Designing a minibinder against Penicillium D-xylose reductase

The binder covers a surface of Penicillium D-xylose reductase made mostly of loops, where aromatic and aliphatic side chains lie among polar and positively charged ones. Every structure and binding effect described here comes from computation, not measurement.

Target sequence: MASTITSTIKLPSGFEIPRLGFGIVTHIPCSPPDDTERCCLEALKAGYRHIDSAAIYKNEAGCGNAMRASAIPRDQIFFTSKVIDISYDGAKNQIEQSLSLSKLDYIDLMLLHQPRGGSDNRKGAWRALVEAVEAGKVRSIGVSNYGVHHLDELEKYISTLEVERGERAALHPWLGRKDIVDWCTQRGIYLEAYCPIVRGARFDEPAVQKLADKYGKTPAQVLIRWSLDKGFIPLPKSVTPERIVANADVYDFSLTAEEVQSLETDEYSPVAWDPTVTKLEE

Starting binder, 90 residues: VKQARARNVNLNLDKLKKYFFEIDEVVLQLEFELDGELYYSVIFQTIDGELMAYAFTKDGEPKAYYVVRKGNKVKFFDVVSDEKFILTVE

Structure prediction before any mutation:
């Protein structure tokens, strides 16, 4: 299925989302908004066609500049952003700001970045996303960091709107999120996996090392391949050209179903906290 | 691996405001000495549930780290290099 860096999932709209995304790193002082352009351009040169950003990252201008500088046709680059202000007005204003800062005519995917805001505000923010699709400002919409209870709430009103849906969460063998994954796959909703290499913290796990040795790949490449072979869309982050290239060098092998299963655990290991457990009233 | 003792402090975070994009909550604010130089650090959790830090000297630009916390020990991993160090928080 994910046989090349240009492999995609076809969305119900007919638009396609590339199976590998480049997660923009925002926490490095040497990568302020103006350095974002260089990192994004390096990713595009390495063959990535999916760039994952957000309003809160303050780097959408750099992303837009890189896309223009790449000389790649706009319709061949998938650009994601996210709204953090969960309310009708907040989401509406942040969509306009994202278009203005990036200088793009449309955004391929707009996400609600996290579920906090309360039920009425989540519904209002979703309505703002739907209106942006209807206006041609956004191609596809989805959510991020939603737990099953948030997804159950969302389902009550998306069935009347006929819009595309995706879910983004931290997903890796030690945070497999079976309940969220099952909920989404049963409904044909694709999953984006952030933190797919667990920041290197699990590279020494025997099961990971065994497969890395078998395929002549790095632990990072094995974990990205696991995510692809699970049917997810991994969003690895990197700031160095070497790691940007290496994280995309995952198409000369694949894991068998038994090997995918051998990496999986029943562990529940969020790093600092788990945004998917946020209560509905928060 | 370099190690240092750190103490809790209250920092004036004005010069870090341009780097406070994804901060959900500041978890620790530390002062420590490493290689004879005085550093300050802000350790924070992100909106997406990650644990990260900025560390800086008084006049230096902040450098970012991934963080692992276990008990009173805080391990810093440079996001670019293999450099790492461990703080014991008092």
């Amino acid at each position: 299925m994910a046989s090349t860096i240009t492999s995609t999932i076809k969305l119900p709209s007919g638009f396609e989302i590339p199976r590998l995304g480049f997660g923009i790193v925002t926490h490095i002082p040497c990568s302020p908004p103006d350095d974002t352009e260089r990192c994004c351009l390096e990713a595009l040169k390495a063959g990535y066609r999916h760039i994952d950003s957000a309003a809160i990252y303050k780097n959408e201008a750099g992303c837009g500049n890189a896309m223009r500088a790449s000389a790649i046709p706009r319709d061949q680059i998938f650009f994601t952003s996210k709204v953090i202000d969960i309310s009708y007005d907040g989401a509406k204003n942040q969509i306009e700001q994202s278009l203005s800062l990036s200088k793009l005519d449309y955004i391929d995917l707009m996400l609600l970045h996290q579920p906090r805001g309360g039920s009425d505000n989540r519904k209002g923010a979703w309505r703002a996303l739907v209106e942006a699709v209807e206006a041609g400002k956004v191609r596809s919409i989805g959510v991020s960091n939603y737990g099953v209870h948030h997804l159950d709430e969302l389902e009550k009103y998306i069935s009347t709107l006929e819009v595309e849906r995706g879910e983004r969460a931290a997903l890796h063998p030690w945070l497999g999120r079976k309940d969220i994954v099952d909920w989404c796959t049963q409904r044909g909703i694709y999953l984006e996996a952030y933190c797919p290499i667990v920041r290197g913290a699990r590279f020494d796990e025997p099961a990971v090392q065994k497969l890395a040795d078998k395929y002549g790949k790095t632990p990072a490449q094995v974990l990205i391949r696991w995510s692809l072979d699970k049917g997810f869309i991994p969003l690895p982050k990197s700031v160095t050209p070497e790691r940007i290239v290496a994280n995309a060098d995952v198409y000369d092998f694949s894991l068998t179903a038994e090997e995918v299963q051998s990496l999986e655990t029943d562990e529940y290991s969020p790093v600092a906290w788990d945004p998917t457990v946020t209560k509905l009233e928060e | 691996v370099k190690q240092a003792r750190a103490r809790n402090v209250n920092l004036n975070l004005d010069k870090l405001k341009k780097y406070f994009f994804e901060i959900d909550e500041v978890v620790l604010q530390l002062e420590f000495e490493l290689d004879g130089e005085l550093y300050y650090s802000v350790i924070f959790q992100t909106i997406d549930g990650e644990l990260m830090a900025y560390a800086f000297t008084k006049d230096g630009e902040p450098k970012a780290y991934y963080v692992v916390r276990k008990g009173n020990k805080v391990k810093f991993f440079d996001v670019v290099s293999d450099e790492k160090f461990i703080l014991t928080v008092e």

Each variant edits the best binder so far, called the reference, and is compared with it. Edits carry forward only when a variant becomes the reference.

1. What happens on changing leucine 51 to glutamate and proline 62 to leucine? Leu51, on strand 4, rests against target Ala272, and Pro62, in a loop, against target Pro29. Result: The variant ranks worse. Glu51 makes a backbone hydrogen bond to target Arg199, and Leu62 touches target Ile28 and Pro29. Losing the Ala272 contact and binder Asp82's salt bridge to target Arg243 may outweigh these gains.

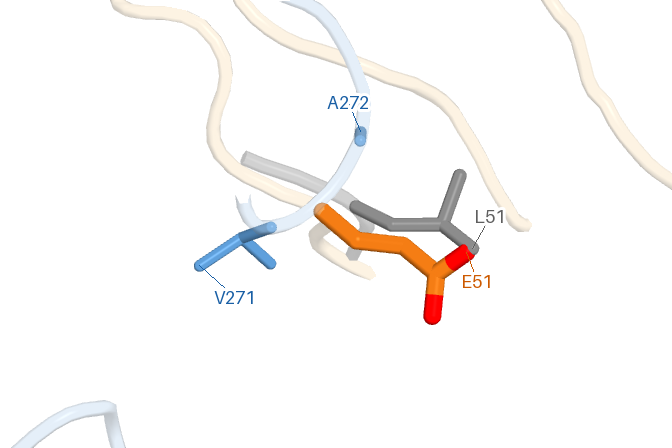
Leucine 51 to glutamate beside target Val271 and Ala272, with the old side chain gray, the new one orange and target residues blue. Dashes in these pictures mark polar contacts in a single prediction; the text goes by what most predictions agree on, which may be fewer bonds.

2. How does changing glutamine 45 to phenylalanine and aspartate 48 to asparagine fare? Gln45, on strand 3, touches target Trp273. Loop residue Asp48 hydrogen-bonds to target His113, Asn145 and, through a backbone bond, Tyr194, and pairs with target Arg168. Result: Predicted binding is greatly reduced. The binder cannot be placed reliably. Neutralizing Arg168's partner is a plausible cause, though neither edit is tested alone.

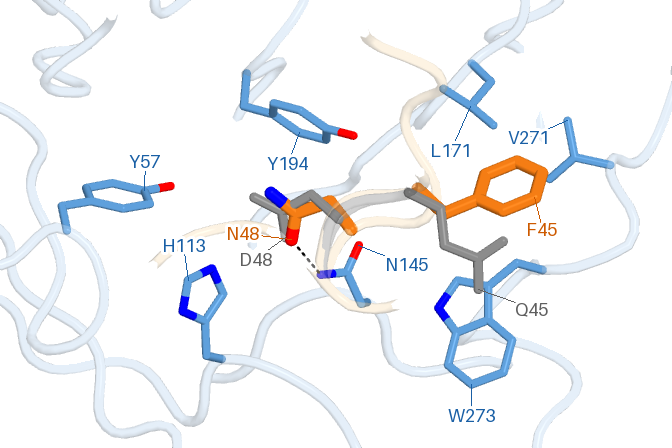
Aspartate 48 to asparagine and glutamine 45 to phenylalanine, with target His113, Asn145, Tyr194 and Trp273.

3. What about glutamine 45 to isoleucine with alanine 64 to phenylalanine? Gln45 meets target Trp273, while Ala64, on strand 5, meets target His27. Result: The pair is predicted to be harmful. Phe64 spans target His27, Ile28 and Pro29, but Ile45 only grazes Trp273. Binder Thr46 also loses its backbone hydrogen bond to that tryptophan, which may contribute.

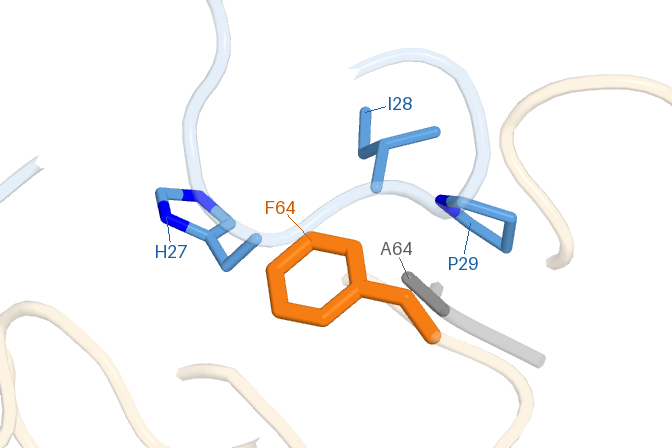
Alanine 64 to phenylalanine, with target His27, Ile28 and Pro29.

4. What follows from tyrosine 54 to phenylalanine and alanine 64 to isoleucine? Tyr54, on strand 4, lies against target Pro29, and Ala64 against target His27. Result: Predicted binding is essentially unchanged. Phe54 has no lasting contact, while Ile64 reaches target Ile28, so losses and gains may cancel.

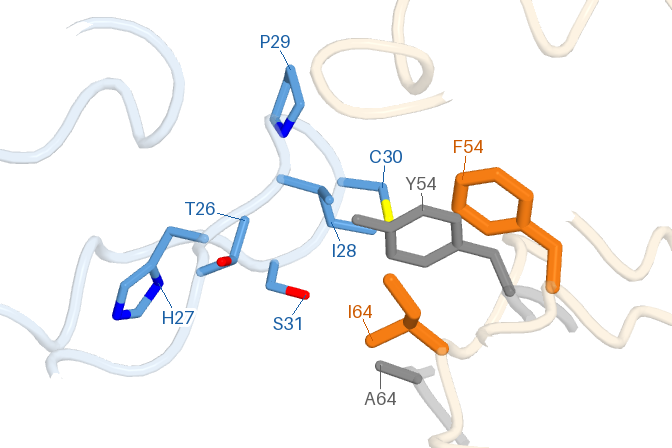
Alanine 64 to isoleucine and tyrosine 54 to phenylalanine, with target His27, Ile28 and Pro29.

5. How does the complex respond to isoleucine 47 to tryptophan and alanine 64 to leucine? Loop residue Ile47 nestles against target Ile84 and Gln114, and Ala64 against target His27. Result: The variant ranks far worse. No dependable binding arrangement emerges. Tryptophan may be too bulky here, but the leucine could also contribute.

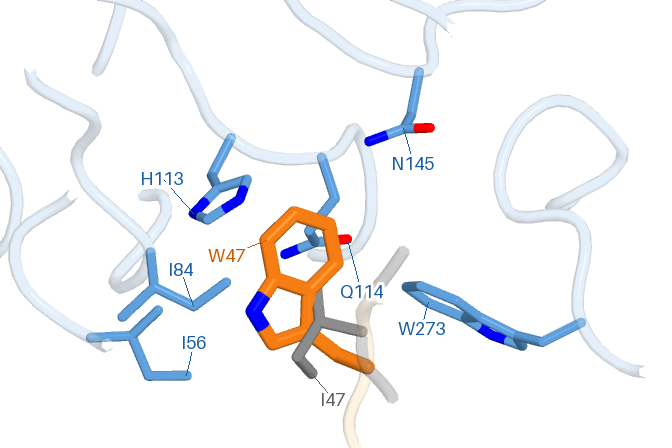
Isoleucine 47 to tryptophan, with target Ile84, His113 and Gln114.

6. What does alanine 64 to serine do alone? The original methyl group touches target His27. Result: The edit is predicted to be harmless, without a gain. Ser64 keeps that contact, probably because it is similarly small.

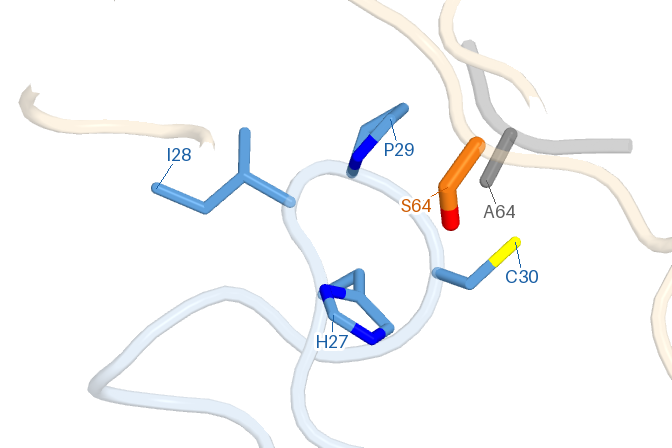
Alanine 64 to serine, with target His27 through Cys30.

7. What comes of aspartate 48 to tyrosine with valine 79 to leucine? Asp48 holds the polar network around target Arg168. Loop residue Val79 touches target Ile28 and makes a backbone hydrogen bond to target Arg243. Result: The edits are predicted to destabilize the complex severely. The binder's placement is again uncertain. Both variants lacking Asp48 behave this way, which implicates its carboxylate without isolating it.

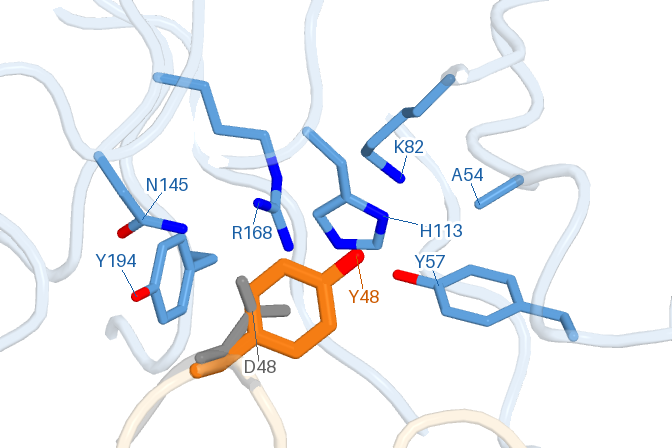
Aspartate 48 to tyrosine, laid onto the earlier design's pose, with target His113, Asn145, Arg168 and Tyr194.

8. What is the effect of valine 80 to aspartate? This loop valine makes only a backbone hydrogen bond to target Arg243. Result: Predicted binding is improved, and the variant becomes the reference. On the target, Asp80 forms a salt bridge with Arg243, hydrogen-bonds to Ser238 and the Val239 backbone, and touches Thr240. A carboxylate appears to suit this cluster of donors and positive charge, even though binder Asp82 loses its own bridge to Arg243.

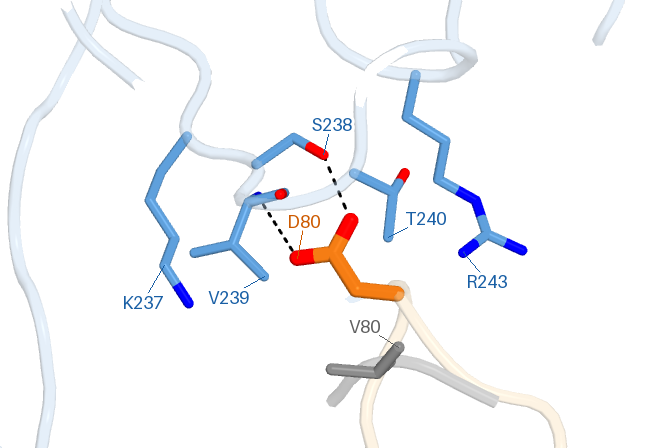
Valine 80 to aspartate, with target Ser238, Val239, Thr240 and Arg243.

9. How does alanine 64 to serine fare alongside serine 81 to alanine? Ala64 sits by target His27, and loop residue Ser81 just brushes target Arg243. Result: The variant ranks better and becomes the reference. Ala81 settles against target Arg199, while Ser64 only skims target His27 and Pro29. Binder Val79 trades target Arg199 and Arg243 for Val25 and Val239. Since Ser64 was neutral earlier, nonpolar packing around Ala81 is the likelier cause, though Ala81 is not tested alone.

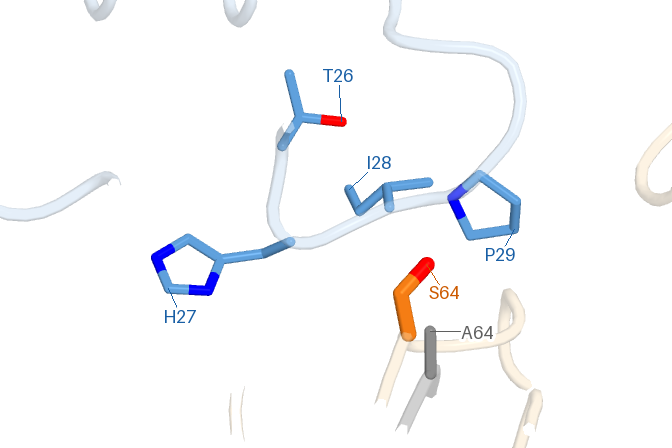
Alanine 64 to serine, with target Thr26 through Pro29.

10. What about phenylalanine 21 to leucine with glutamate 31 to alanine? Loop residue Phe21 leans on target Lys58, while Glu31, on strand 2, has no regular target partner. Result: Predicted binding is reduced. Leu21 scarcely reaches target Ile56, and Ala31 makes no lasting contact. Either lost packing or an effect within the binder could be responsible.

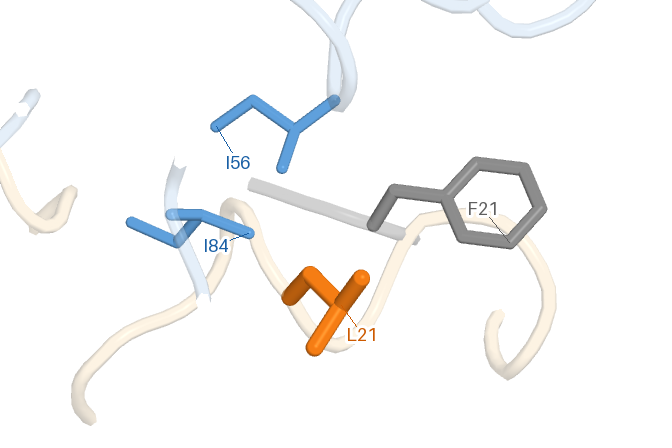
Phenylalanine 21 to leucine, with the old binder laid onto the new pose, near target Ile56 and Ile84.

11. What follows from glutamate 22 to valine and proline 62 to methionine? These loop residues touch target Tyr57 and Pro29, respectively. Result: The variant ranks about level with the reference. Val22 grazes target Thr26 and Ile56, and Met62 finds no consistent partner, suggesting that the old contacts contribute little.

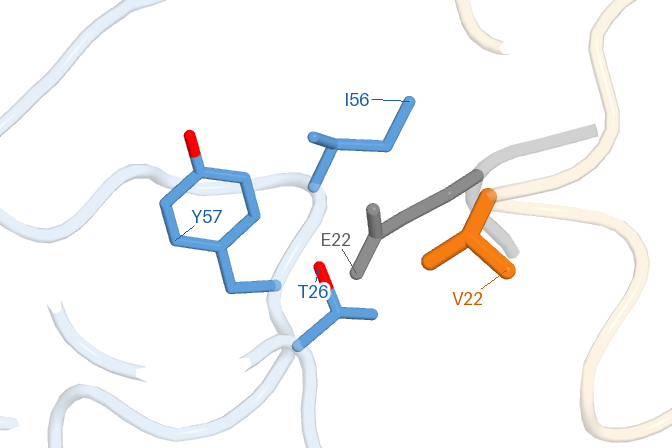
Glutamate 22 to valine, with target Thr26, Ile56 and Tyr57.

12. What happens with aspartate 80 to arginine and aspartate 82 to serine? In the reference, Asp80 hydrogen-bonds to target Val239 and Thr240, and its loop neighbor Asp82 again pairs with target Arg243. Result: The edits are predicted to be very harmful. Arg80 keeps a backbone hydrogen bond to Arg243 but lies near target Arg38, and Ser82 disengages. Charge repulsion and lost polar bonds probably combine.

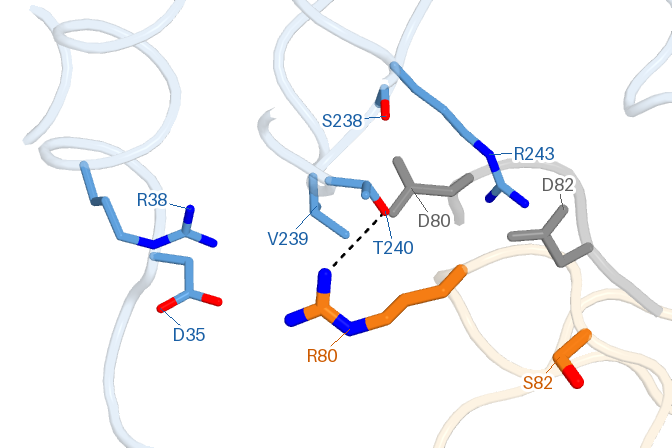
Aspartate 80 to arginine and aspartate 82 to serine, with target Arg38, Val239, Thr240 and Arg243.

13. What does isoleucine 23 to glycine do? This loop residue has no persistent contact with the target. Result: The edit is predicted to stabilize the complex, and the variant becomes the reference. Gly23 has no such contact either, but binder Phe21 gains target Thr26, Ile56 and Tyr57. Binder Glu22 leaves Tyr57, and binder Asp24 loses its salt bridge to target Arg116. Glycine's backbone freedom may let the whole loop settle differently.

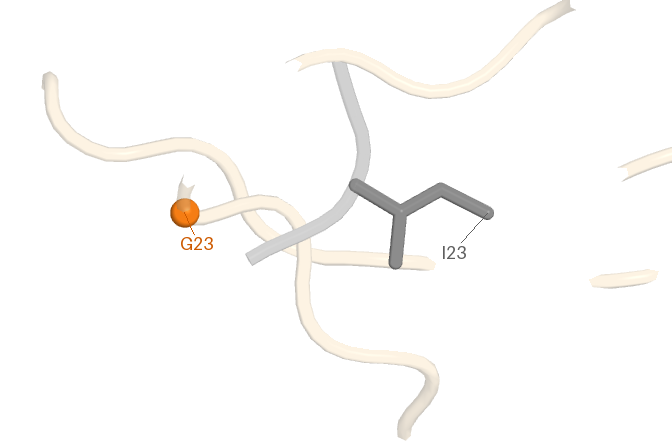
Isoleucine 23 to glycine, with the old binder laid onto the new pose and no target residue close enough to draw.

14. How do lysine 15 to asparagine and phenylalanine 21 to leucine fare? Lys15, in helix 1, does not engage the target, while Phe21 now touches target Thr26, His27, Ile56 and Tyr57. Result: Predicted binding is about the same. Asn15 stays unengaged and Leu21 retains only His27, so the ring's wider contacts seem dispensable.

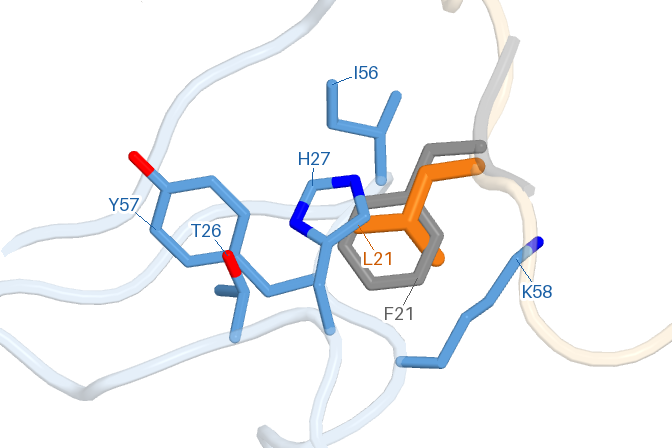
Phenylalanine 21 to leucine, with target Thr26, His27, Ile56 and Tyr57.

15. What about phenylalanine 21 to valine, replacing the ring on that same patch? Result: The edit is predicted to be harmless, with no advantage. Val21 touches target His27 and Ile56, and binder Glu22 gains target Ile84. A smaller nonpolar side chain apparently suffices.

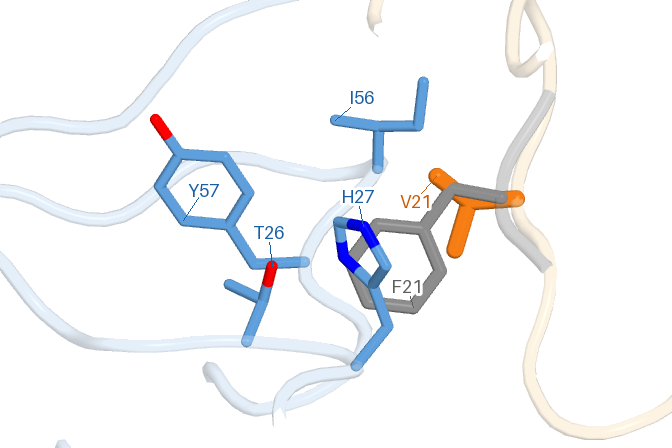
Phenylalanine 21 to valine, with target Thr26, His27, Ile56 and Tyr57.

16. What comes of asparagine 10 to threonine with phenylalanine 21 to leucine? Loop residue Asn10 lacks a target partner, and Phe21 covers the patch around target His27 and Ile56. Result: The variant ranks about the same. Thr10 finds no partner and Leu21 keeps only His27, again suggesting a tolerant position.

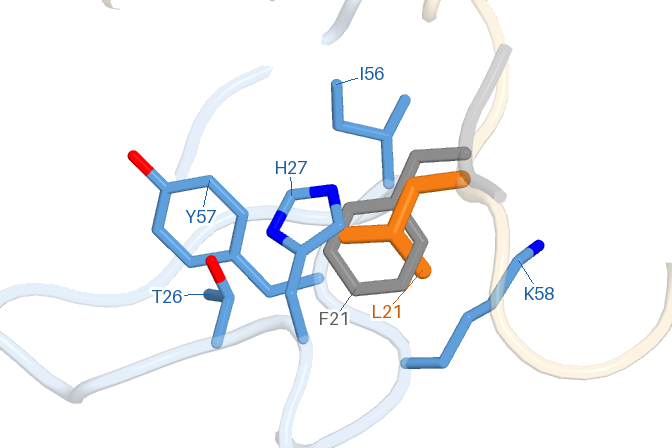
Phenylalanine 21 to leucine, near target Thr26, His27, Ile56 and Tyr57.

17. What is the effect of aspartate 80 to phenylalanine? Asp80 hydrogen-bonds to the backbone of target Val239 and Thr240 and to the Thr240 side chain. Result: Predicted binding is sharply reduced. Phe80 still lies against both residues and keeps the backbone bond to target Arg243, but the side-chain hydrogen bonds are gone. Nonpolar contact apparently cannot replace them.

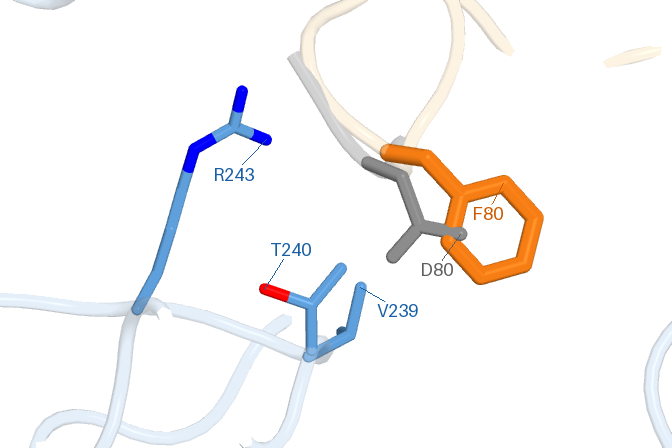
Aspartate 80 to phenylalanine, with the old binder laid onto the new pose, near target Val239, Thr240 and Arg243.

The best design overall is variant 13, which carries isoleucine 23 to glycine, alanine 64 to serine, valine 80 to aspartate and serine 81 to alanine. It ranks far better than the start, and its interface is predicted with confidence.

Final sequence: VKQARARNVNLNLDKLKKYFFEGDEVVLQLEFELDGELYYSVIFQTIDGELMAYAFTKDGEPKSYYVVRKGNKVKFFDVDADEKFILTVE

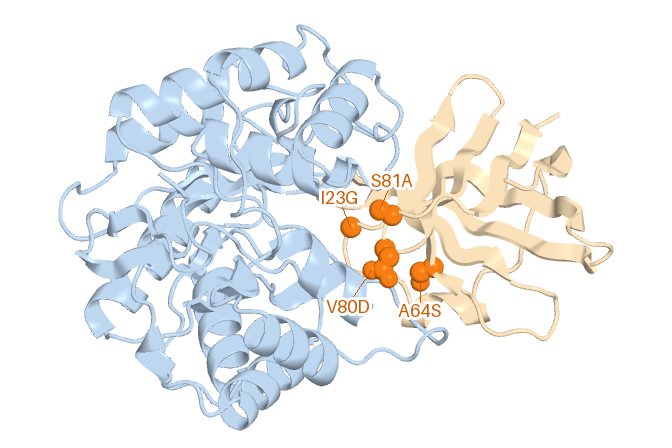
The final complex, with the target pale blue, the binder pale orange and side chains that differ from the start as orange spheres.

The predictions favor two acidic anchors on the binder. Asp80, the best supported, accepts hydrogen bonds from target Val239 and Thr240, while nearby binder Asp82 pairs with target Arg243. Asp48, edited only in pairs, engages target His113, Asn145 and Arg168. Around these anchors, the favored binder has a small Ala81 against target Arg199 and Phe203, Ser64 bonded to the target His27 backbone, an aliphatic Ile47, Gln45 and Leu51 against target Trp273 and Ala272, and a flexible Gly23. With that glycine present, position 21 accepts phenylalanine, leucine or valine. The predictions argue against nonpolar or positive side chains at position 80 and, less certainly, against removing the charge at 48 or placing a bulky ring at 47.